# Designing a minibinder against a CBS domain-containing protein

A phenylalanine, followed directly by an aspartate, marks one end of the binding site on this CBS domain-containing protein from the Terrabacteria group. From there the site runs across helices bearing greasy and charged side chains, then onto strands and loops. The binder has 69 residues.

Target, possibly one domain of the protein: MTNILFFLLPKVQVEYLFGDFSLRQAMEKMEYHRYSVVPVVSRDGKYLYSLSEGDILYALKNNKYSFDELNKIPLSSIARKRNFESVSINASMDDLANLIVNQNFVPVVDDKGIFIGIVTRKSVINYLLEK

Starting binder: MPTYEEALDETVREYDELEAEGLADQADPDDEDGYGAPSSPDEPGYPQSVLFMEIEKAIEAEEERRRRQ

Predicted complex (target, then binder):
């Protein structure tokens, strides 16, 4: 059964960050692409977590970094308010429906944890309404 | 031109307003191409998040001032 692959926005169409980015690099990429939430992957392609504008803003506010420190702050040090859970490519549409209650997209991974794309809340809702 | 700290304070205030309305950290639900956003702010349908823009401008202004010193 390949239900969720029909709705997959593949990795090549998704902007994402690498886990070894600095905070400055993340801000620049998210600003350039206008993303409020973005997946973070390892250099070998594994899904790590997702990062939001709010996560970055509160890191800046709470730690009081000077602007010239931002290139030195590892992305991994940023506290995250929300967890964006991933699903396997074999996940059911019910699994996706449960996640989109609290996530506006769902990262999709293969059996080795490699990030292959996302499914958006909109695409899941459209599918459910069509049935 | 605001300093980095002024831009950050204003941006956090804007984010707090969005969070209070339930709009913070939202991808546009109608924008399936939100990860391939238009290249220009003047295009119709351009994503509306500008939260980091003022911070980035303030950082660049500070860096330019330091280069002239």
């Amino acid at each position: 059964m390949t239900n969720i692959l029909f709705f997959l926005l593949p990795k090549v169409q998704v902007e994402y960050l690498f886990g070894d980015f600095s905070l400055r690099q993340a801000m620049e990429k998210m600003e350039y692409h206008r993303y409020s939430v973005v997946p973070v992957v390892s250099r070998d392609g594994k899904y790590l977590y997702s990062l939001s504008e709010g996560d970055i803003l509160y890191a800046l506010k709470n730690n009081k970094y000077s602007f010239d420190e931002l290139n030195k702050i590892p992305l991994s040090s940023i506290a995250r308010k929300r967890n964006f859970e991933s699903v396997s490519i074999n996940a059911s549409m019910d699994d996706l429906a449960n996640l989109i209650v609290n996530q506006n997209f769902v990262p999709v991974v293969d059996d080795k944890g490699i990030f292959i794309g996302i499914v958006t809340r909109k695409s899941v809702i459209n599918y459910l309404l069509e049935k | 031109m605001p300093t980095y700290e002024e831009a950050l304070d204003e941006t956090v205030r804007e984010y707090d307003e969005l969070e209070a309305e339930g709009l913070a950290d939202q991808a546009d639900p109608d924008d399936e191409d939100g990860y391939g956003a238009p290249s220009s702010p003047d295009e119709p349908g351009y994503p509306q998040s500008v939260l980091f823009m003022e911070i980035e401008k303030a950082i660049e202004a500070e860096e330019e001032r330091r280069r002239r010193q």

All structures and changes in binding described here are computed predictions, not measurements. Each step edits the binder of the running best, initially the starting design, and is compared with it.

## 1. Thr11→Glu / Glu32→Pro

Predicted affinity is about the same, so the starting design stays. In the first helix, Thr11 rests against target Leu57, whereas glutamate gives up that contact and brings its negative charge near target Glu53. Loop position 32 only grazes target Lys122 with either residue.

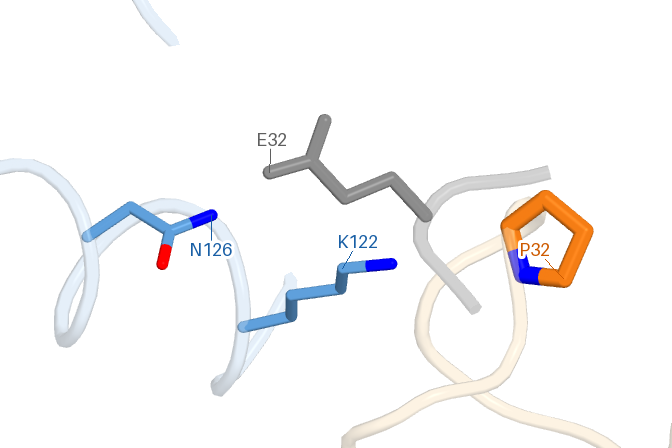
Glu32→Pro near target Lys122 and Asn126, with the old side chain gray, the new one orange and target residues blue. Each close-up shows one of several predicted models, with close polar atoms joined by dashes; some don't hold up in repeat predictions, and the text doesn't count them.

## 2. Ala27→Pro / Glu43→Ser

This pair scores level with the running best and is not kept. Pro27 leans on target Asn104, which alanine only brushes, and loop position 43 makes no lasting contact either way. New backbone hydrogen bonds to target Thr120 and Lys122 bring no net benefit.

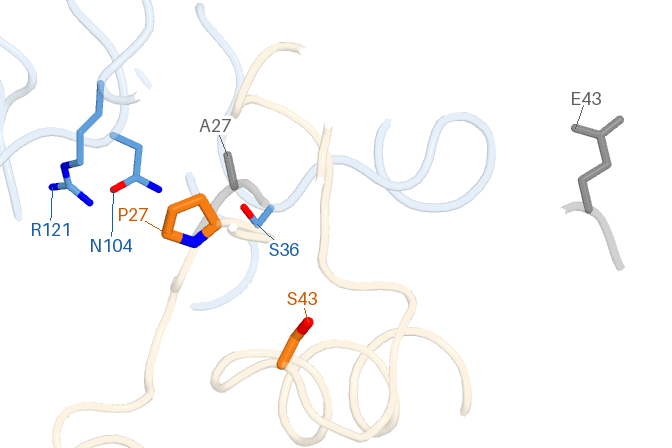
Ala27→Pro / Glu43→Ser, with target Ser36, Asn104 and Arg121.

## 3. Ala24→Glu / Glu62→Val

Predicted affinity decreases sharply, and the pair is dropped. Loop residue Ala24 sits at the fringe near target Arg82, while Glu62 in the second helix lies against target Phe67. The edited binder cannot be placed reliably, so contacts do not explain the loss.

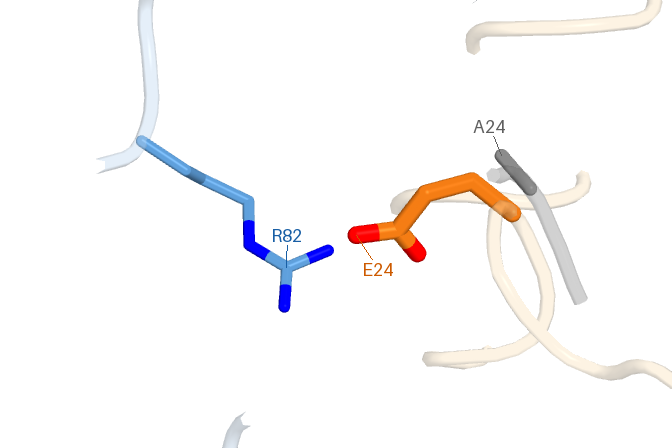
Ala24→Glu beside target Arg82.

## 4. Glu56→Phe

This edit is predicted to strengthen binding and becomes the running best. Glu56, in the second helix, forms a salt bridge with target Arg24 but also crowds the like-charged target Glu28. Phenylalanine lies across target Arg24, Met27, Glu28 and Glu31. Charged side chains have nonpolar stems that a ring can cover, and this packing, with the repulsion gone, probably outweighs the lost bridge.

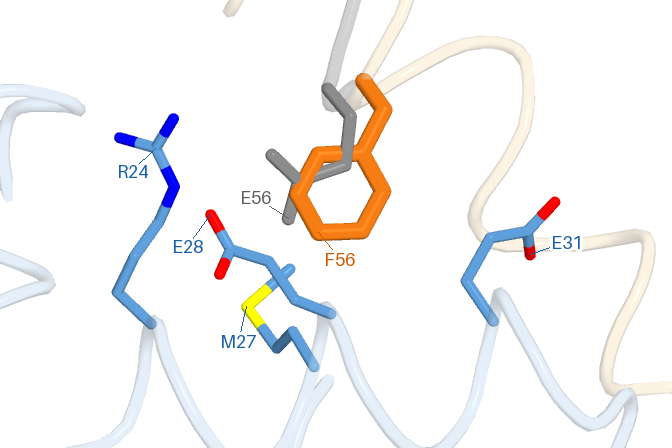
Glu56→Phe among target Arg24, Met27, Glu28 and Glu31.

## 5. Asp25→His / Gln48→His

The variant underperforms in silico and is set aside. Loop residue Asp25 nestles against target Val37 and Ser52, despite nearby target Glu53. His25 instead makes a backbone hydrogen bond to target Asn104, while position 48 stays marginal. The binder shifts and loses the bond from its Gln26 to target Arg121, though either edit could be responsible.

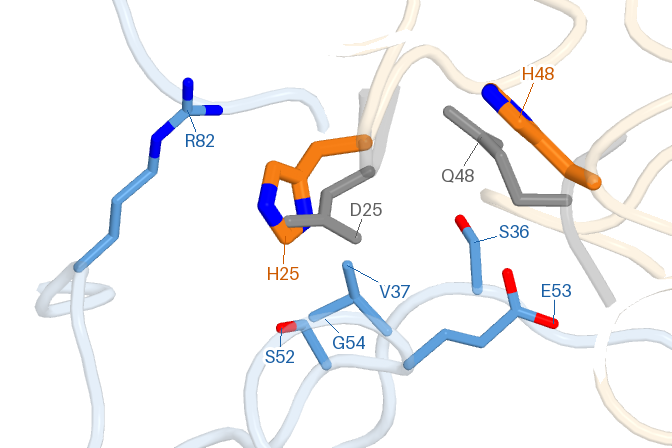
Asp25→His / Gln48→His, with target Ser36, Val37, Ser52, Glu53, Gly54 and Arg82.

## 6. Tyr4→Leu

Predicted affinity is much lower, so tyrosine stays. Both residues meet target Phe67 from the start of the first helix, but with leucine the binder moves and its loop loses contact with target Tyr35, Val37 and Asn104. A flat ring may seat against target Phe67 better than a branched side chain.

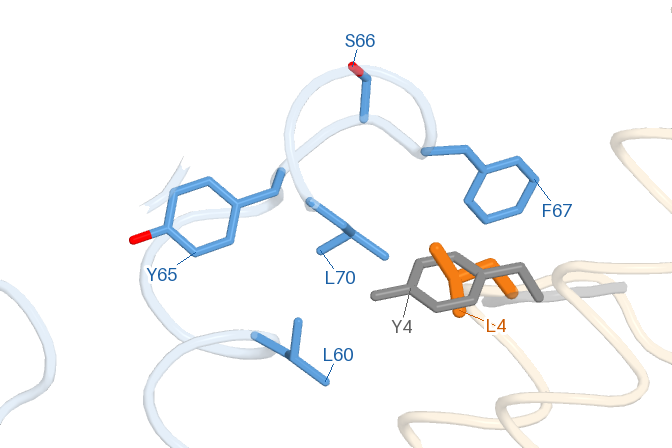
Tyr4→Leu beside target Leu60, Tyr65, Ser66, Phe67 and Leu70.

## 7. Val50→Phe

The edit neither outperforms nor underperforms in silico, and is not adopted. Val50, in the second helix, hardly reaches target Glu53, whereas phenylalanine lies against target Arg34. The binder shifts and gives up loop hydrogen bonds to target Asn104 and Arg121, perhaps cancelling the gain.

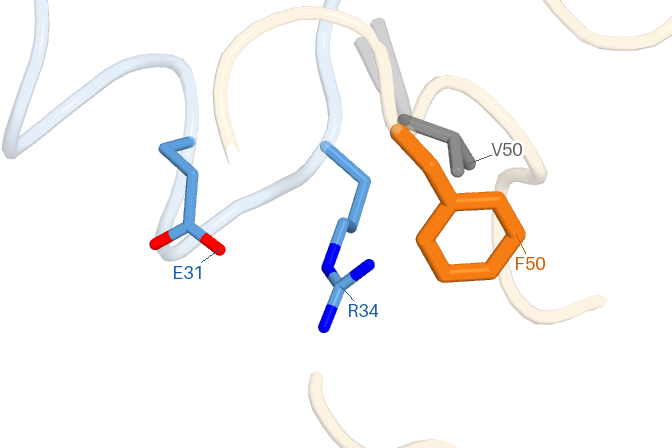
Val50→Phe near target Glu31 and Arg34.

## 8. Tyr15→Gly / Ile59→Phe

The pair scores far below the running best and is discarded. Tyr15 covers target Gly54, Leu57 and Tyr58, and Ile59 touches target Phe67. No dependable complex emerges afterwards. Glycine removes the ring and tends to loosen a helix, while phenylalanine may be too bulky at 59; either could explain the result.

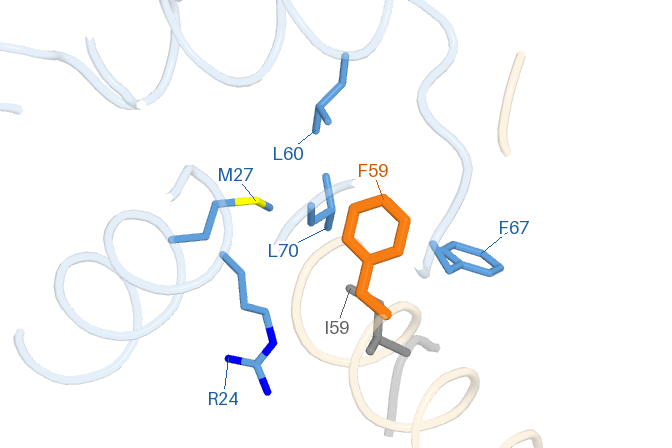
Ile59→Phe with target Arg24, Met27, Leu60, Phe67 and Leu70.

## 9. Phe52→Glu / Glu63→Asn

These edits are predicted to weaken binding greatly and are rejected. Phe52, in the second helix, fills a hollow lined by target Met27, Met30, Glu31, Glu53, Ile56 and Leu57, while Glu63 only skims target Arg24 and Phe67. The new binding position is uncertain. A negative charge is chemically ill suited to a greasy hollow rimmed by acids, but that edit is not tested alone.

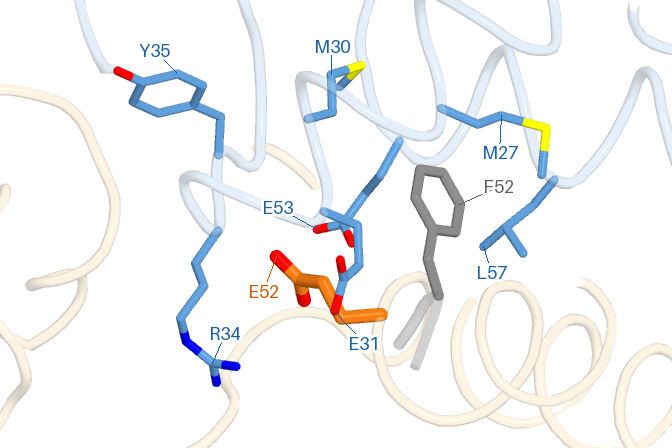
Phe52→Glu among target Met27, Met30, Glu31, Arg34, Tyr35, Glu53 and Leu57.

## 10. Asp25→Gln

Predicted affinity decreases, and aspartate stays. Glutamine removes the like charge near target Glu53, but leaves target Val37 and Ser52 and merely grazes target Arg82. The binder shifts, losing hydrogen bonds to target Asn104 and Arg121. As step 5 also hints, the short aspartate may suit this loop better than a larger residue.

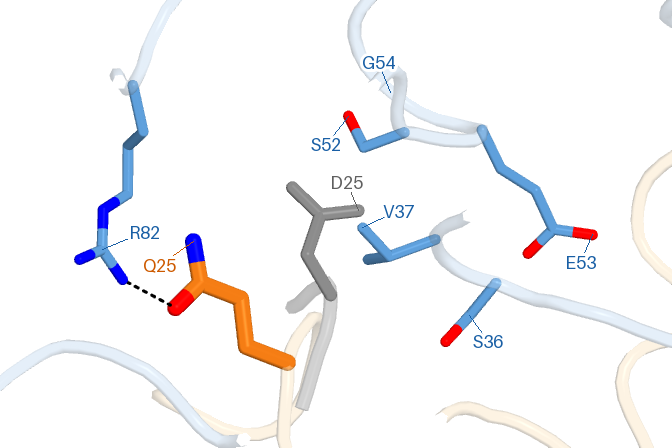
Asp25→Gln with target Ser36, Val37, Ser52, Glu53, Gly54 and Arg82.

## 11. Tyr4→Phe

Predicted affinity is essentially unchanged, and the running best stands. Phenylalanine keeps the contact with target Phe67 and extends to target Ser66 and Leu70. The same loop contacts disappear as in step 6, without the penalty, which suggests that the aromatic ring matters and the hydroxyl is dispensable here.

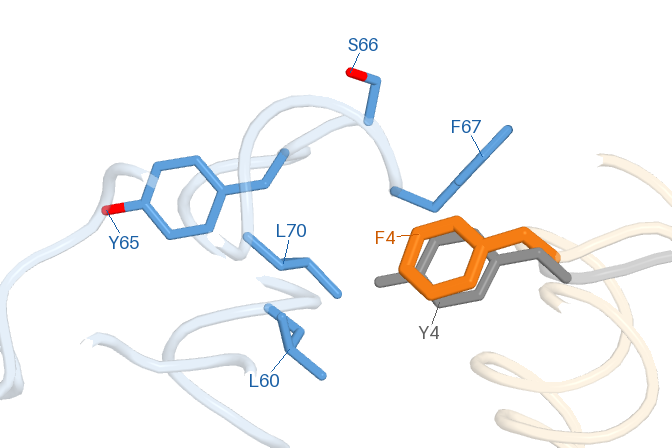
Tyr4→Phe beside target Leu60, Tyr65, Ser66, Phe67 and Leu70.

## 12. Leu51→Tyr

This variant scores below the running best, so leucine remains. Leu51, in the second helix, only brushes target Glu53, while tyrosine presses on both target Glu53 and Leu57. The binder moves, however, and the loop loses its hold on target Val37, Asn104 and Arg121, possibly costing more than the new packing gains.

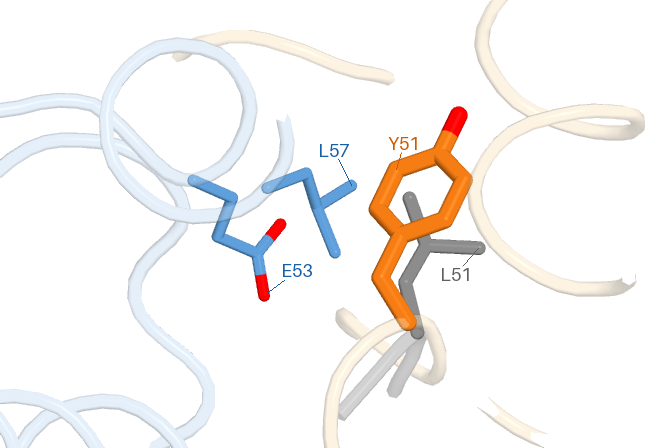
Leu51→Tyr next to target Glu53 and Leu57.

## 13. Tyr4→Leu / Tyr46→Glu

The pair underperforms badly in silico and is dropped. Leu4 still meets target Phe67, and position 46 stays at the edge of target Arg34, with no salt bridge from the glutamate. Tyr4→Leu alone causes a large predicted loss in step 6, so it may be sufficient here too.

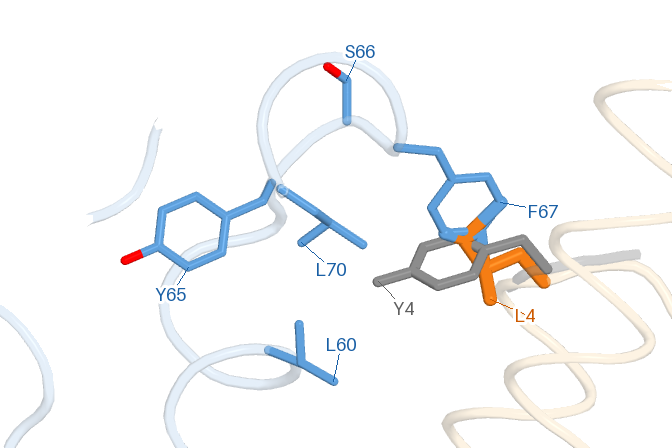
Tyr4→Leu with target Leu60, Tyr65, Ser66, Phe67 and Leu70.

## 14. Tyr46→Lys / Phe52→Tyr

Predicted affinity is lower, and neither edit is kept. Lys46 loses tyrosine's faint contact with target Arg34. Tyr52 stays in the hollow and hydrogen-bonds to the backbone of target Glu53, but no longer touches target Met30. The hydroxyl may fit poorly there, although the two edits cannot be separated.

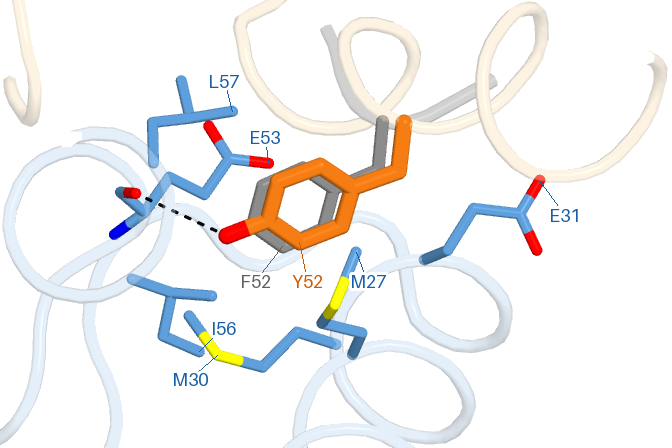
Phe52→Tyr among target Met27, Met30, Glu31, Glu53, Ile56 and Leu57.

## 15. Leu51→Phe

The edit scores on a par with the running best and is not carried forward. Phenylalanine settles against target Glu53 more fully than leucine, without the shift seen in step 12. A ring is evidently tolerated, so tyrosine's penalty may come from its hydroxyl.

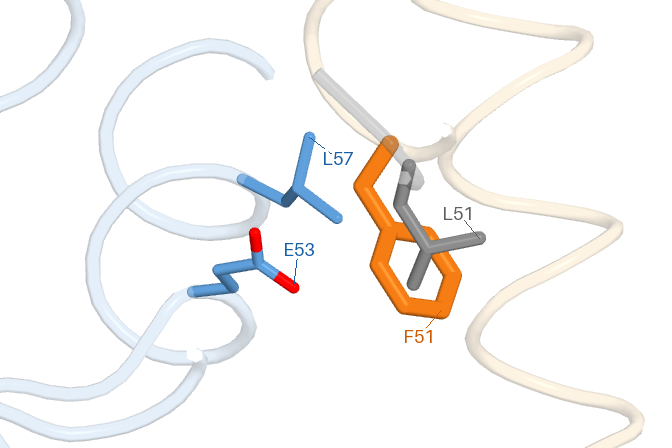
Leu51→Phe next to target Glu53 and Leu57.

## 16. Ala24→Val / Ala37→Arg

Predicted affinity increases greatly, making this the running best. Neither loop alanine holds a steady contact, and nor does Val24. Arg37 forms salt bridges with target Glu31 and Glu53, and lies against target Arg34 despite their like charge, with a hydrogen bond between the backbones.

The binder also repositions. Its Tyr4 gains target Ser66, Leu70 and a hydrogen bond to the backbone of target Tyr65, while its Thr11 leaves target Leu57. A positive side chain suits the acidic rim, but neither edit is tested alone, and valine could act through the loop's shape.

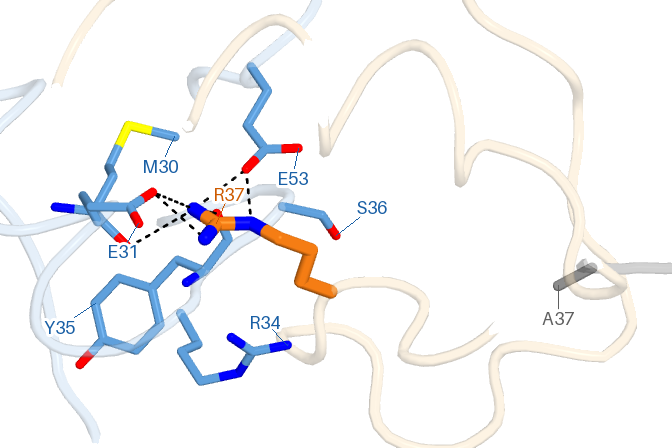
Ala37→Arg with target Met30, Glu31, Arg34, Tyr35, Ser36 and Glu53, the old binder laid onto the new pose.

## 17. Ser49→Leu / Ile59→Leu

This pair is predicted to weaken binding and is not kept. Ser49, in the second helix, hydrogen-bonds to target Glu53, which a leucine side chain cannot do. Leu59 retains target Leu70 but trades target Met27 for Arg24 and Phe67. Binder Phe52 also slips off target Met30. Either the lost bond or the repacking could account for the drop.

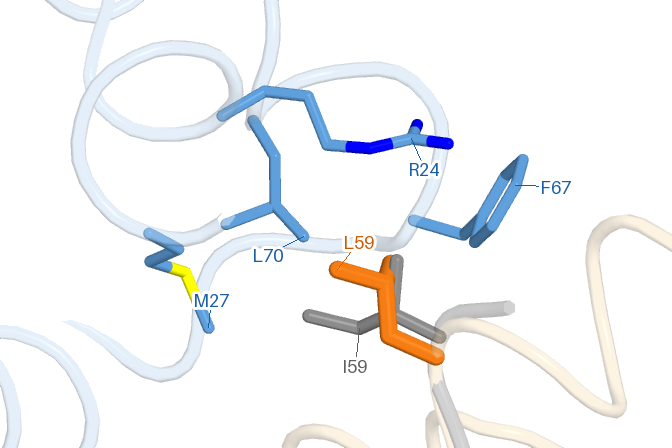
Ile59→Leu among target Arg24, Met27, Phe67 and Leu70.

## The final design

The overall best comes from step 16 and carries Ala24→Val / Ala37→Arg / Glu56→Phe. It scores far above the starting design, with a confidently predicted interface.

Final binder: MPTYEEALDETVREYDELEAEGLVDQADPDDEDGYGRPSSPDEPGYPQSVLFMEIFKAIEAEEERRRRQ

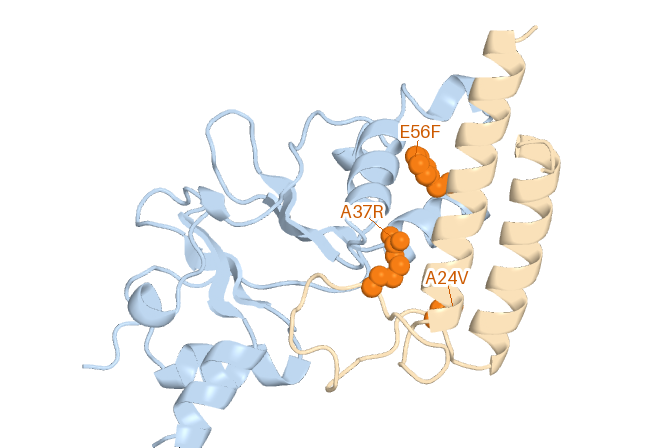
The final complex, with the target pale blue, the binder pale orange and the side chains that differ from the start as orange spheres.

## What this target wants from a binder

The predictions favor aromatic rings on the target's helical face. Single edits support tyrosine or phenylalanine at binder position 4, against target Phe67, and phenylalanine at 56, across target Arg24, Met27, Glu28 and Glu31. Binder Phe52 fills the central hollow, Tyr15 covers target Leu57 and Tyr58, and Ile59 meets target Met27 and Leu70. Keeping these appears sensible, although they are only changed in pairs. Binder Tyr35, never edited, lies on target Pro39, Phe105 and Ile118.

Around target Glu31 and Glu53, the best model offers a positive charge and a hydrogen-bond donor: binder Arg37, introduced together with Val24, and Ser49. The short Asp25 is also favored and ends up paired with target Lys81.

The predictions argue against leucine at binder position 4, glutamine at 25, tyrosine at 51 and an acid at 56, and more tentatively against polar replacements for Phe52. Extra bulk at 50 or 51 adds contacts without improving predicted affinity.